# Side-chain swaps in a minibinder for a thioesterase-like protein

The target is a thioesterase-like protein from a Rhodospirillaceae bacterium.

Target sequence: MAMKDLNTVPTPLNSYSGTVQKEWIDDNNHMNVAYYVLAFDFATDALFNFVGLSSDYKLRNRVSTFAVDMNVSYKHELRLGEAFRIETRLIDCSNKALHYFHEMYHAEDSFLAATNEVLSMHMNMEIRRIAPMAPDIQARVSNVCKIHNSLDCPQTVGRTIGIRQKKVGIDR

Starting binder: HRLSRAERRARKRRQLKKLRKQKERFIRENPGEEDSPAVRKQLFRFYLLAAVVAASDSGFGNVRIRFRFF

Predicted structure:
């Protein structure tokens, strides 16, 4: 972040916008359930790039991130050519985990079409073990998480997904 | 919009076949690049999309996926 003011972090992150593509349509002229998830994965890329978990960081440090748990909730259909936008919040984190939430809205009418809740882990690929992020990345992740926690928590977050054992909770 | 059980299974089968064909084409177009971060990302996406289709019985509701191995 270039500014010292906490208000310079987008809250929530406007992580992806797009239109429903013809390749995403099933036989009923509606967006196929799988392609909602593809769009959510684009939003995950944007979140990760925003906090510094880029492909360059992963390649140079020989690390990876991977989802361990995911829920997708489908609320409303989207049709060919309709515009949508995704908002993303980092709702919890640790030195080795990110817990985040995506909301997909119809761009014009602002109805909630779907949500995606994800828990992802950071892994050292050389030893193939879950491992802490680099310290500067940890600091960025923690800062964004703190700011995003100023938003109201969605009702379904954390039912069975979450970072276990807040034992490291001396520094969340 | 009320499809029979047989119709739902057939639709799911067609969706999974389409994804498999897309994955096979992607692999053919990227020979020997399985260690590339971009290729690994796209292969994971094919897996994720197929898992969503397999777990889904309708267009609405919740789909839960727990990943064991990447």
């Amino acid at each position: 972040m270039a500014m010292k003011d906490l208000n310079t972090v987008p809250t929530p992150l406007n992580s992806y916008s797009g239109t429903v593509q013809k390749e995403w349509i099933d036989d009923n002229n509606h967006m196929n359930v799988a392609y909602y998830v593809l769009a959510f994965d684009f939003a995950t890329d944007a979140l990760f790039n925003f906090v510094g978990l880029s492909s360059d960081y992963k390649l140079r440090n020989r690390v990876s991130t991977f989802a361990v748990d995911m829920n997708v909730s489908y609320k409303h259909e989207l049709r060919l050519g309709e515009a949508f936008r995704i908002e993303t919040r980092l709702i919890d984190c640790s030195n080795k985990a990110l817990h985040y939430f995506h909301e997909m809205y119809h761009a014009e009418d602002s109805f909630l079409a779907a949500t995606n809740e994800v828990l992802s882990m950071h892994m050292n690929m050389e030893i193939r073990r879950i491992a802490p992020m680099a310290p500067d990345i940890q600091a960025r992740v923690s800062n964004v998480c703190k700011i995003h926690n100023s938003l109201d928590c969605p009702q379904t977050v954390g039912r069975t997904i979450g970072i276990r054992q807040k034992k490291v909770g001396i520094d969340r | 919009h009320r499809l029979s059980r047989a119709e739902r299974r057939a639709r799911k089968r067609r969706q999974l076949k389409k994804l498999r064909k897309q994955k096979e084409r992607f692999i053919r177009e990227n020979p020997g690049e399985e260690d590339s971060p971009a290729v690994r990302k796209q292969l994971f996406r094919f897996y994720l999309l197929a898992a969503v289709v397999a777990a889904s019985d309708s267009g609405f509701g919740n789909v839960r996926i727990r990943f064991r191995f990447f």

All structures and binding effects here are computed rather than measured, so they may be mistaken.

1. What does F70->S do at the binder's C-terminal tip? Predicted binding is about the same, so the starting design remains the baseline, the design each new swap is made on. Phenylalanine and serine both only graze the target's R128, which suggests the ring contributes little here.

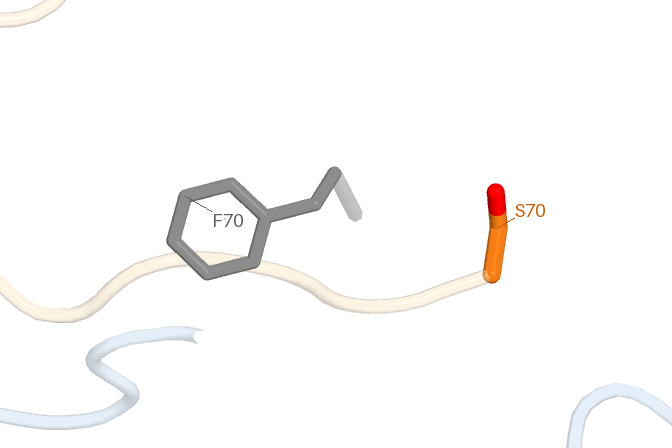
F70->S, with the old binder overlaid on the new pose, the old side chain gray and the new orange; target residues, otherwise blue, are too distant to appear. Each close-up shows one of several predicted models, with close polar atoms joined by dashes; a bond that most other predictions lack is treated as absent in the text.

2. How does A50->I + G61->T fare, in the second helix and the loop after it? The pair is predicted to be harmless, and the baseline stays. Neither residue at 50 makes a lasting target contact. Position 61 hydrogen-bonds to the target's Y74 backbone to backbone, which threonine can do too.

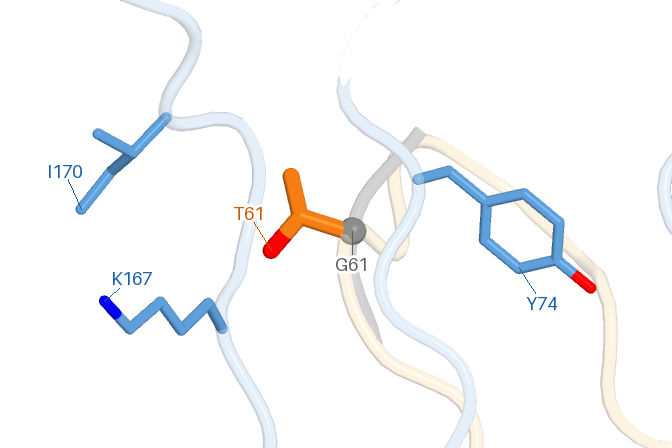
G61->T with target residues Y74, K167 and I170.

3. What about V52->I + V63->L, in the second helix and the strand? Predicted affinity is lower, and both swaps are dropped. Isoleucine still rests against the target's V33, A34 and V37. Leucine keeps the backbone bond to target V72 but loses valine's packing against Y74. That points to a poorer fit at 63, though the swaps are not tested separately.

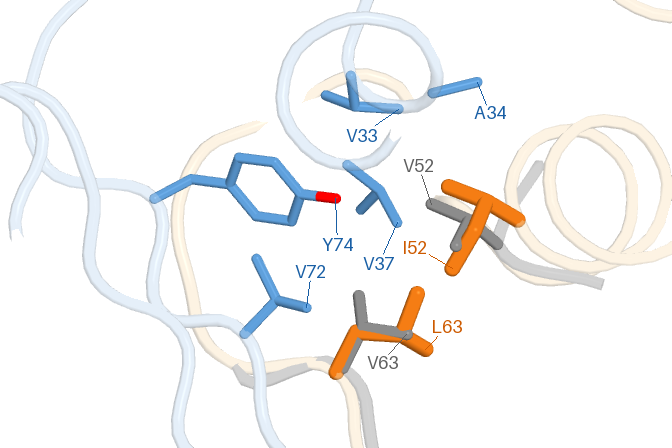
V52->I + V63->L with target residues V33, A34, V37, V72 and Y74.

4. What happens with V63->N alone? It is predicted to weaken binding, so valine stays. The pose shifts: position 63 now makes its backbone bond with the target's Y74 instead of V72, binder I65 takes over V72, and binder G61 loses its bond. A polar side chain apparently cannot replace valine against the tyrosine, and the strand slips out of register.

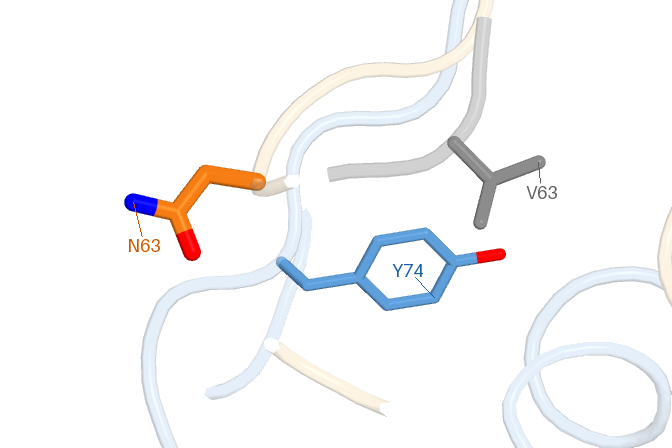
V63->N with target Y74, the old binder overlaid on the new pose.

5. Does F60->W, in the loop before the strand, change anything? Predicted affinity holds level, and the swap is not kept. Tryptophan lies against the target's K75, H76 and E77, as phenylalanine does, and also reaches Y74. More contact does not automatically make a better design.

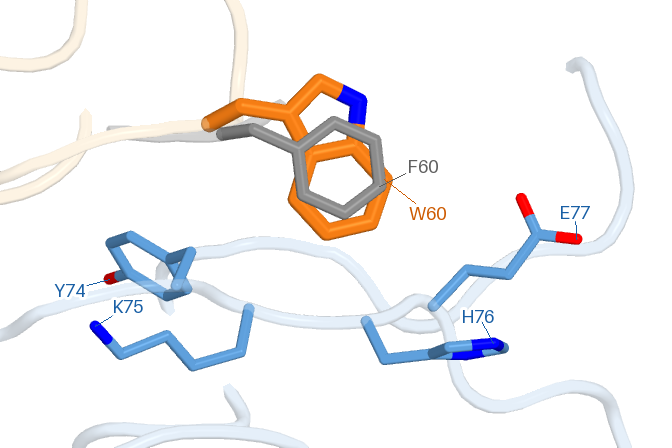
F60->W with target residues Y74, K75, H76 and E77.

6. How does the strand respond to I65->K? Predicted binding is far weaker, and isoleucine stays. The backbone bond to the target's M70 survives, while binder N62 loses its hydrogen bond to N71 and binder R45 its packing on D41. These losses hardly explain so large an effect. Lysine may be placing a charge in nonpolar surroundings.

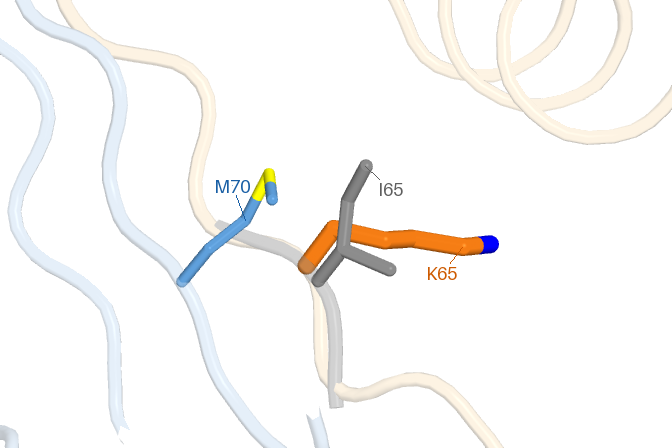
I65->K with target M70.

7. What comes of R45->L + R64->E, in the second helix and the strand? The pair is predicted to be very harmful and is discarded. In the baseline, R45 forms salt bridges with the target's D41 and D45, while R64 pairs with D69 and hydrogen-bonds to T160. The variant cannot be placed reliably on the target. Removing one positive charge and reversing another probably suits these acidic patches poorly, though each swap's share is unknown.

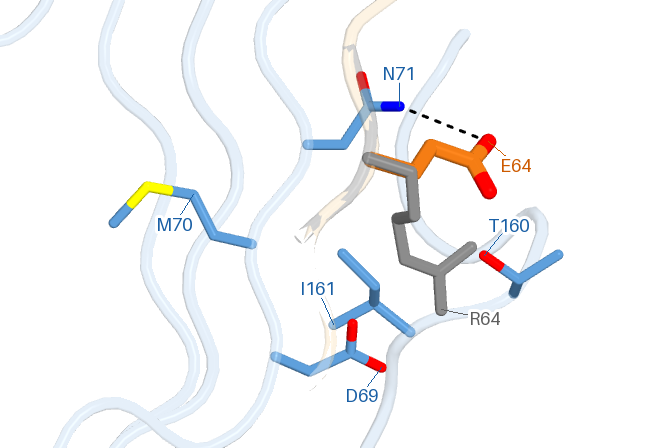
R64->E with target residues D69, M70, N71, T160 and I161.

8. What is the effect of L49->A in the second helix? Predicted affinity is lower, so the baseline stands. Leucine covers the target's A34, V37 and L38, whereas alanine just brushes A34. This hydrophobic patch seems to need a side chain with more reach.

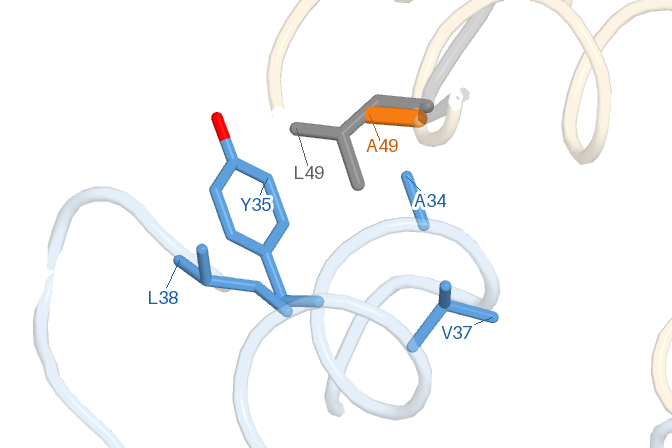
L49->A with target residues A34, Y35, V37 and L38.

9. And F44->Y, in the same helix? This swap is predicted to strengthen binding and enters the baseline. Phenylalanine has no consistent target contact, while tyrosine lightly touches the target's D41 and A67. Its hydroxyl may suit this partly polar spot, but such faint contacts do not fully explain the gain.

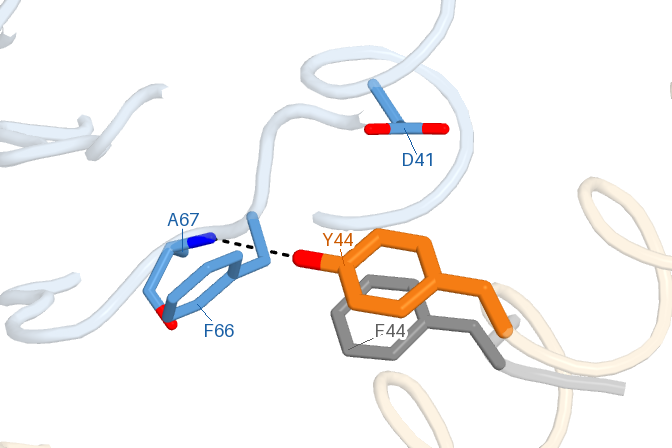
F44->Y with target residues D41, F66 and A67.

10. How does R45->K + F70->L do, in the second helix and at the tip? Predicted binding is much weaker, and neither swap is kept. Lysine leans on the target's L38 but loses arginine's salt bridges to D41 and D45 and its packing on F42. Binder K41 also loses its bridge to D41. Leucine gains contact with target M123 and I130, so the lysine is the likelier cause, despite preserving the charge.

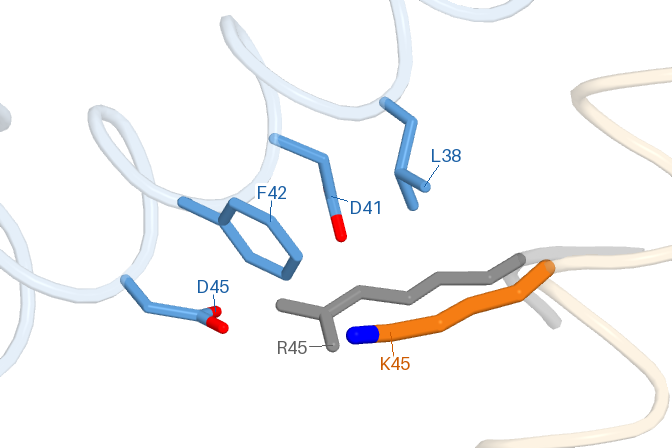
R45->K with target residues L38, D41, F42 and D45.

11. What does I65->V do to the strand? Predicted affinity is essentially unchanged, and isoleucine remains. The backbone bond to the target's M70 holds, as it does with lysine in round 6. The difference probably lies in the side chain: valine, like isoleucine, is nonpolar and beta-branched, a shape that favors strands.

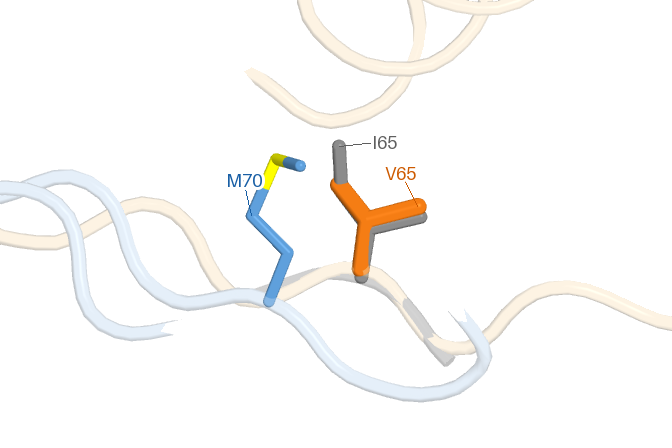
I65->V with target M70.

12. What follows from R11->M + F67->R, in the first helix and the strand? Together they are predicted to weaken binding and are set aside. Methionine gives up the salt bridge to the target's D26. Arginine at 67 retains the backbone bond to target V68 but no longer packs against A67 and V68. Either loss could matter.

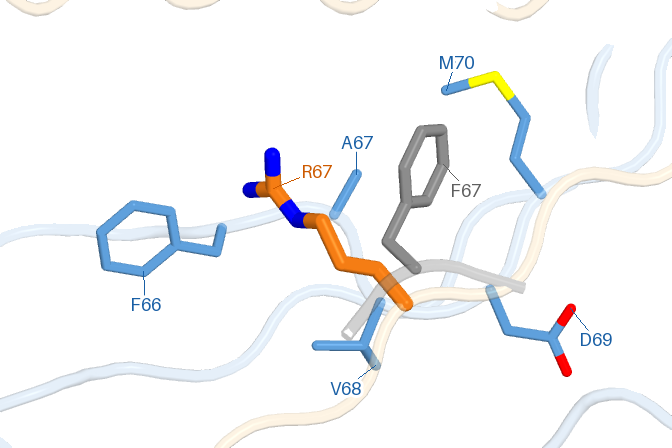
F67->R with target residues F66, A67, V68, D69 and M70.

13. How does the loop take F60->I? The swap is predicted to be harmless but is not adopted. Isoleucine still meets the target's Y74, K75 and H76, losing only E77. Together with round 5, this suggests that several bulky hydrophobic residues serve equally well.

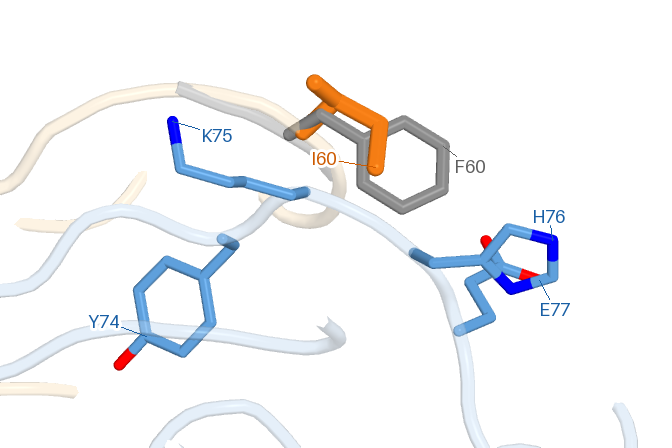
F60->I with target residues Y74, K75, H76 and E77.

14. What about Y44->H + F67->L, in the second helix and the strand? Predicted binding is comparable, leaving the baseline as it is. Histidine nestles against the target's F66 and A67 and hydrogen-bonds to the A67 backbone. Leucine preserves phenylalanine's contacts with target A67 and V68, so position 67 may not need a ring, although the two swaps could offset each other.

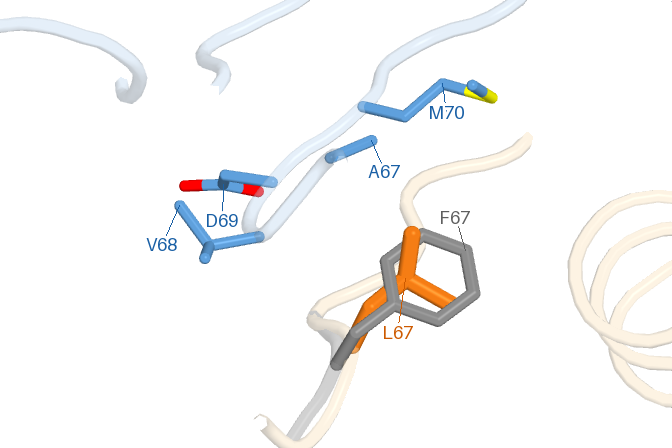
F67->L with target residues A67, V68, D69 and M70.

15. Does L3->Q, near the binder's N-terminus, make a difference? Predicted affinity hardly moves, and leucine stays. Leucine has no persistent partner and glutamine only skims the target's N28, so this loop position appears peripheral.

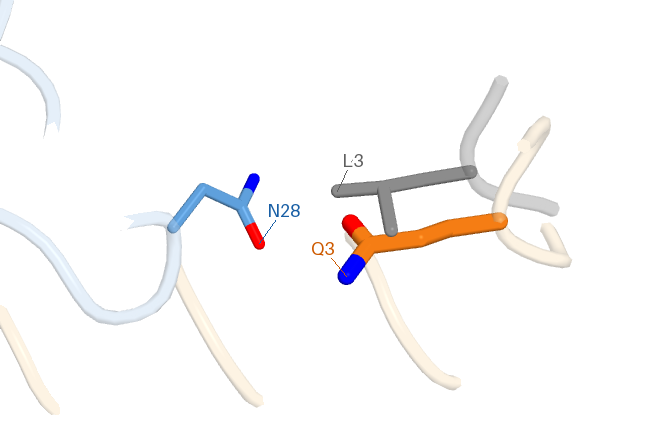
L3->Q with target N28.

16. What happens with L49->M + F69->W, in the second helix and the C-terminal tail? Predicted affinity is far higher, and both join Y44 in the baseline. Methionine keeps the target's A34 and L38 and trades V37 for Y35. Tryptophan stays against target F66 and adds a hydrogen bond to the A67 backbone, which phenylalanine's ring cannot donate. Elsewhere, binder Y44 and V52 gain packing while L48 loses some. Both the flexible methionine and the new bond plausibly help, but neither swap can be credited alone.

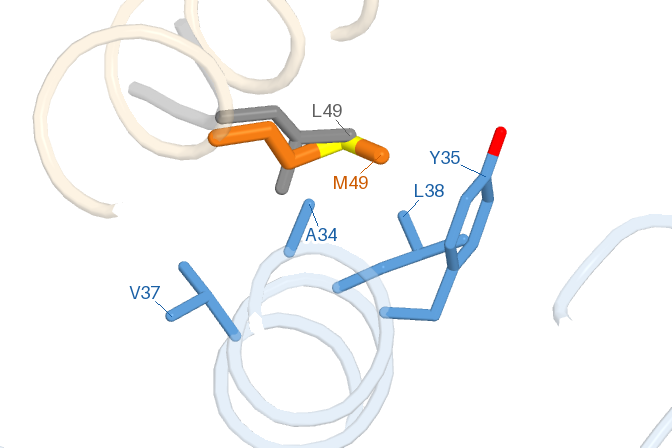
L49->M with target residues A34, Y35, V37 and L38.

17. How does P37->Q fare, early in the second helix? It leaves predicted binding about where it is and is not carried forward. Glutamine settles against the target's L59, which proline only grazes in this baseline, but that contact seems to add little.

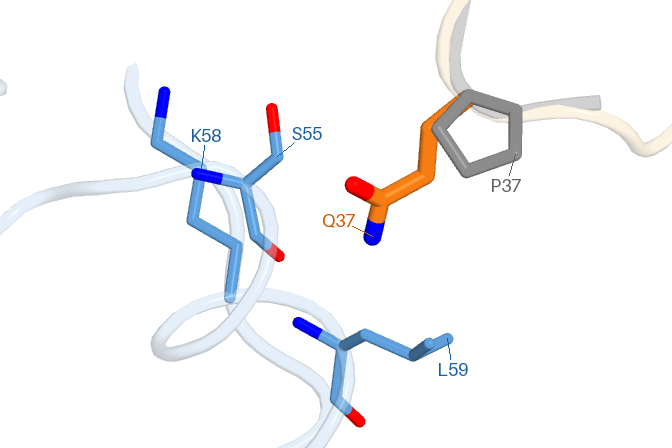
P37->Q with target residues S55, K58 and L59.

18. What does G61->N + V63->T do where the loop meets the strand? The pair is predicted to be harmful and is dropped. Both backbone bonds persist, but threonine loses the packing against the target's Y74, and binder V52 loses V33 and Y74. Since position 61 tolerates a side chain in round 2, the more likely cause is threonine's hydroxyl replacing a valine methyl group.

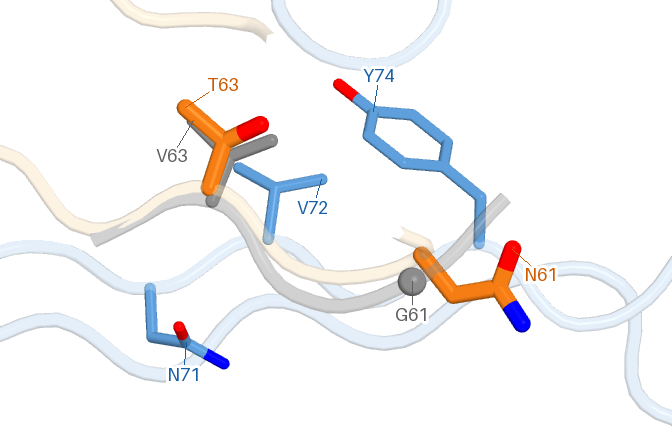
G61->N + V63->T with target residues N71, V72 and Y74.

The best design overall carries F44->Y + L49->M + F69->W. Its predicted binding is far stronger than the starting design's, and its interface is modelled with confidence.

Final binder: HRLSRAERRARKRRQLKKLRKQKERFIRENPGEEDSPAVRKQLYRFYLMAAVVAASDSGFGNVRIRFRWF

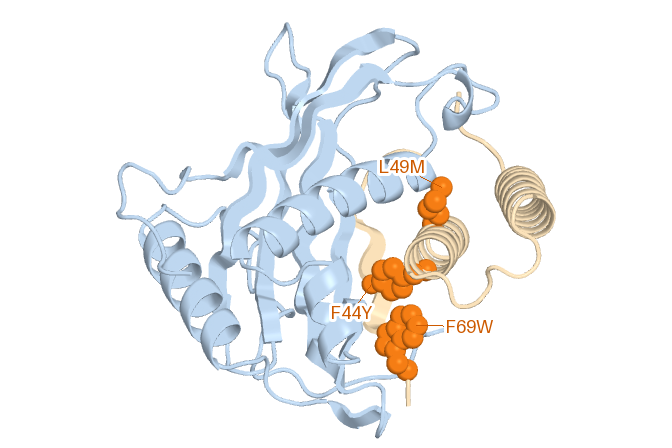
The final complex, with the target pale blue, the binder pale orange and the side chains from F44->Y + L49->M + F69->W as orange spheres.

The predictions favor a binder that pairs its backbone at 61, 63, 65 and 67 with the target's Y74, V72, M70 and V68. Side chains matter along this strand too: valine at 63, isoleucine or valine at 65, and probably a hydrophobic residue at 67. They also favor positive charges facing the target's aspartates, especially arginine at 45 against D41 and D45 and at 64 against D69, though that evidence comes from paired swaps.

Binder position 49 does best with a long nonpolar side chain over the target's A34 and L38. The favored combination is methionine there, with tyrosine at 44 and tryptophan at 69, two aromatics that both pack against target F66 and hydrogen-bond to the A67 backbone. Position 60 accepts various bulky hydrophobic residues, and 3, 37 and 70 look tolerant. The predictions argue against larger or polar residues at 63, lysine at 65, shortening 49, and combinations that break the arginine salt bridges.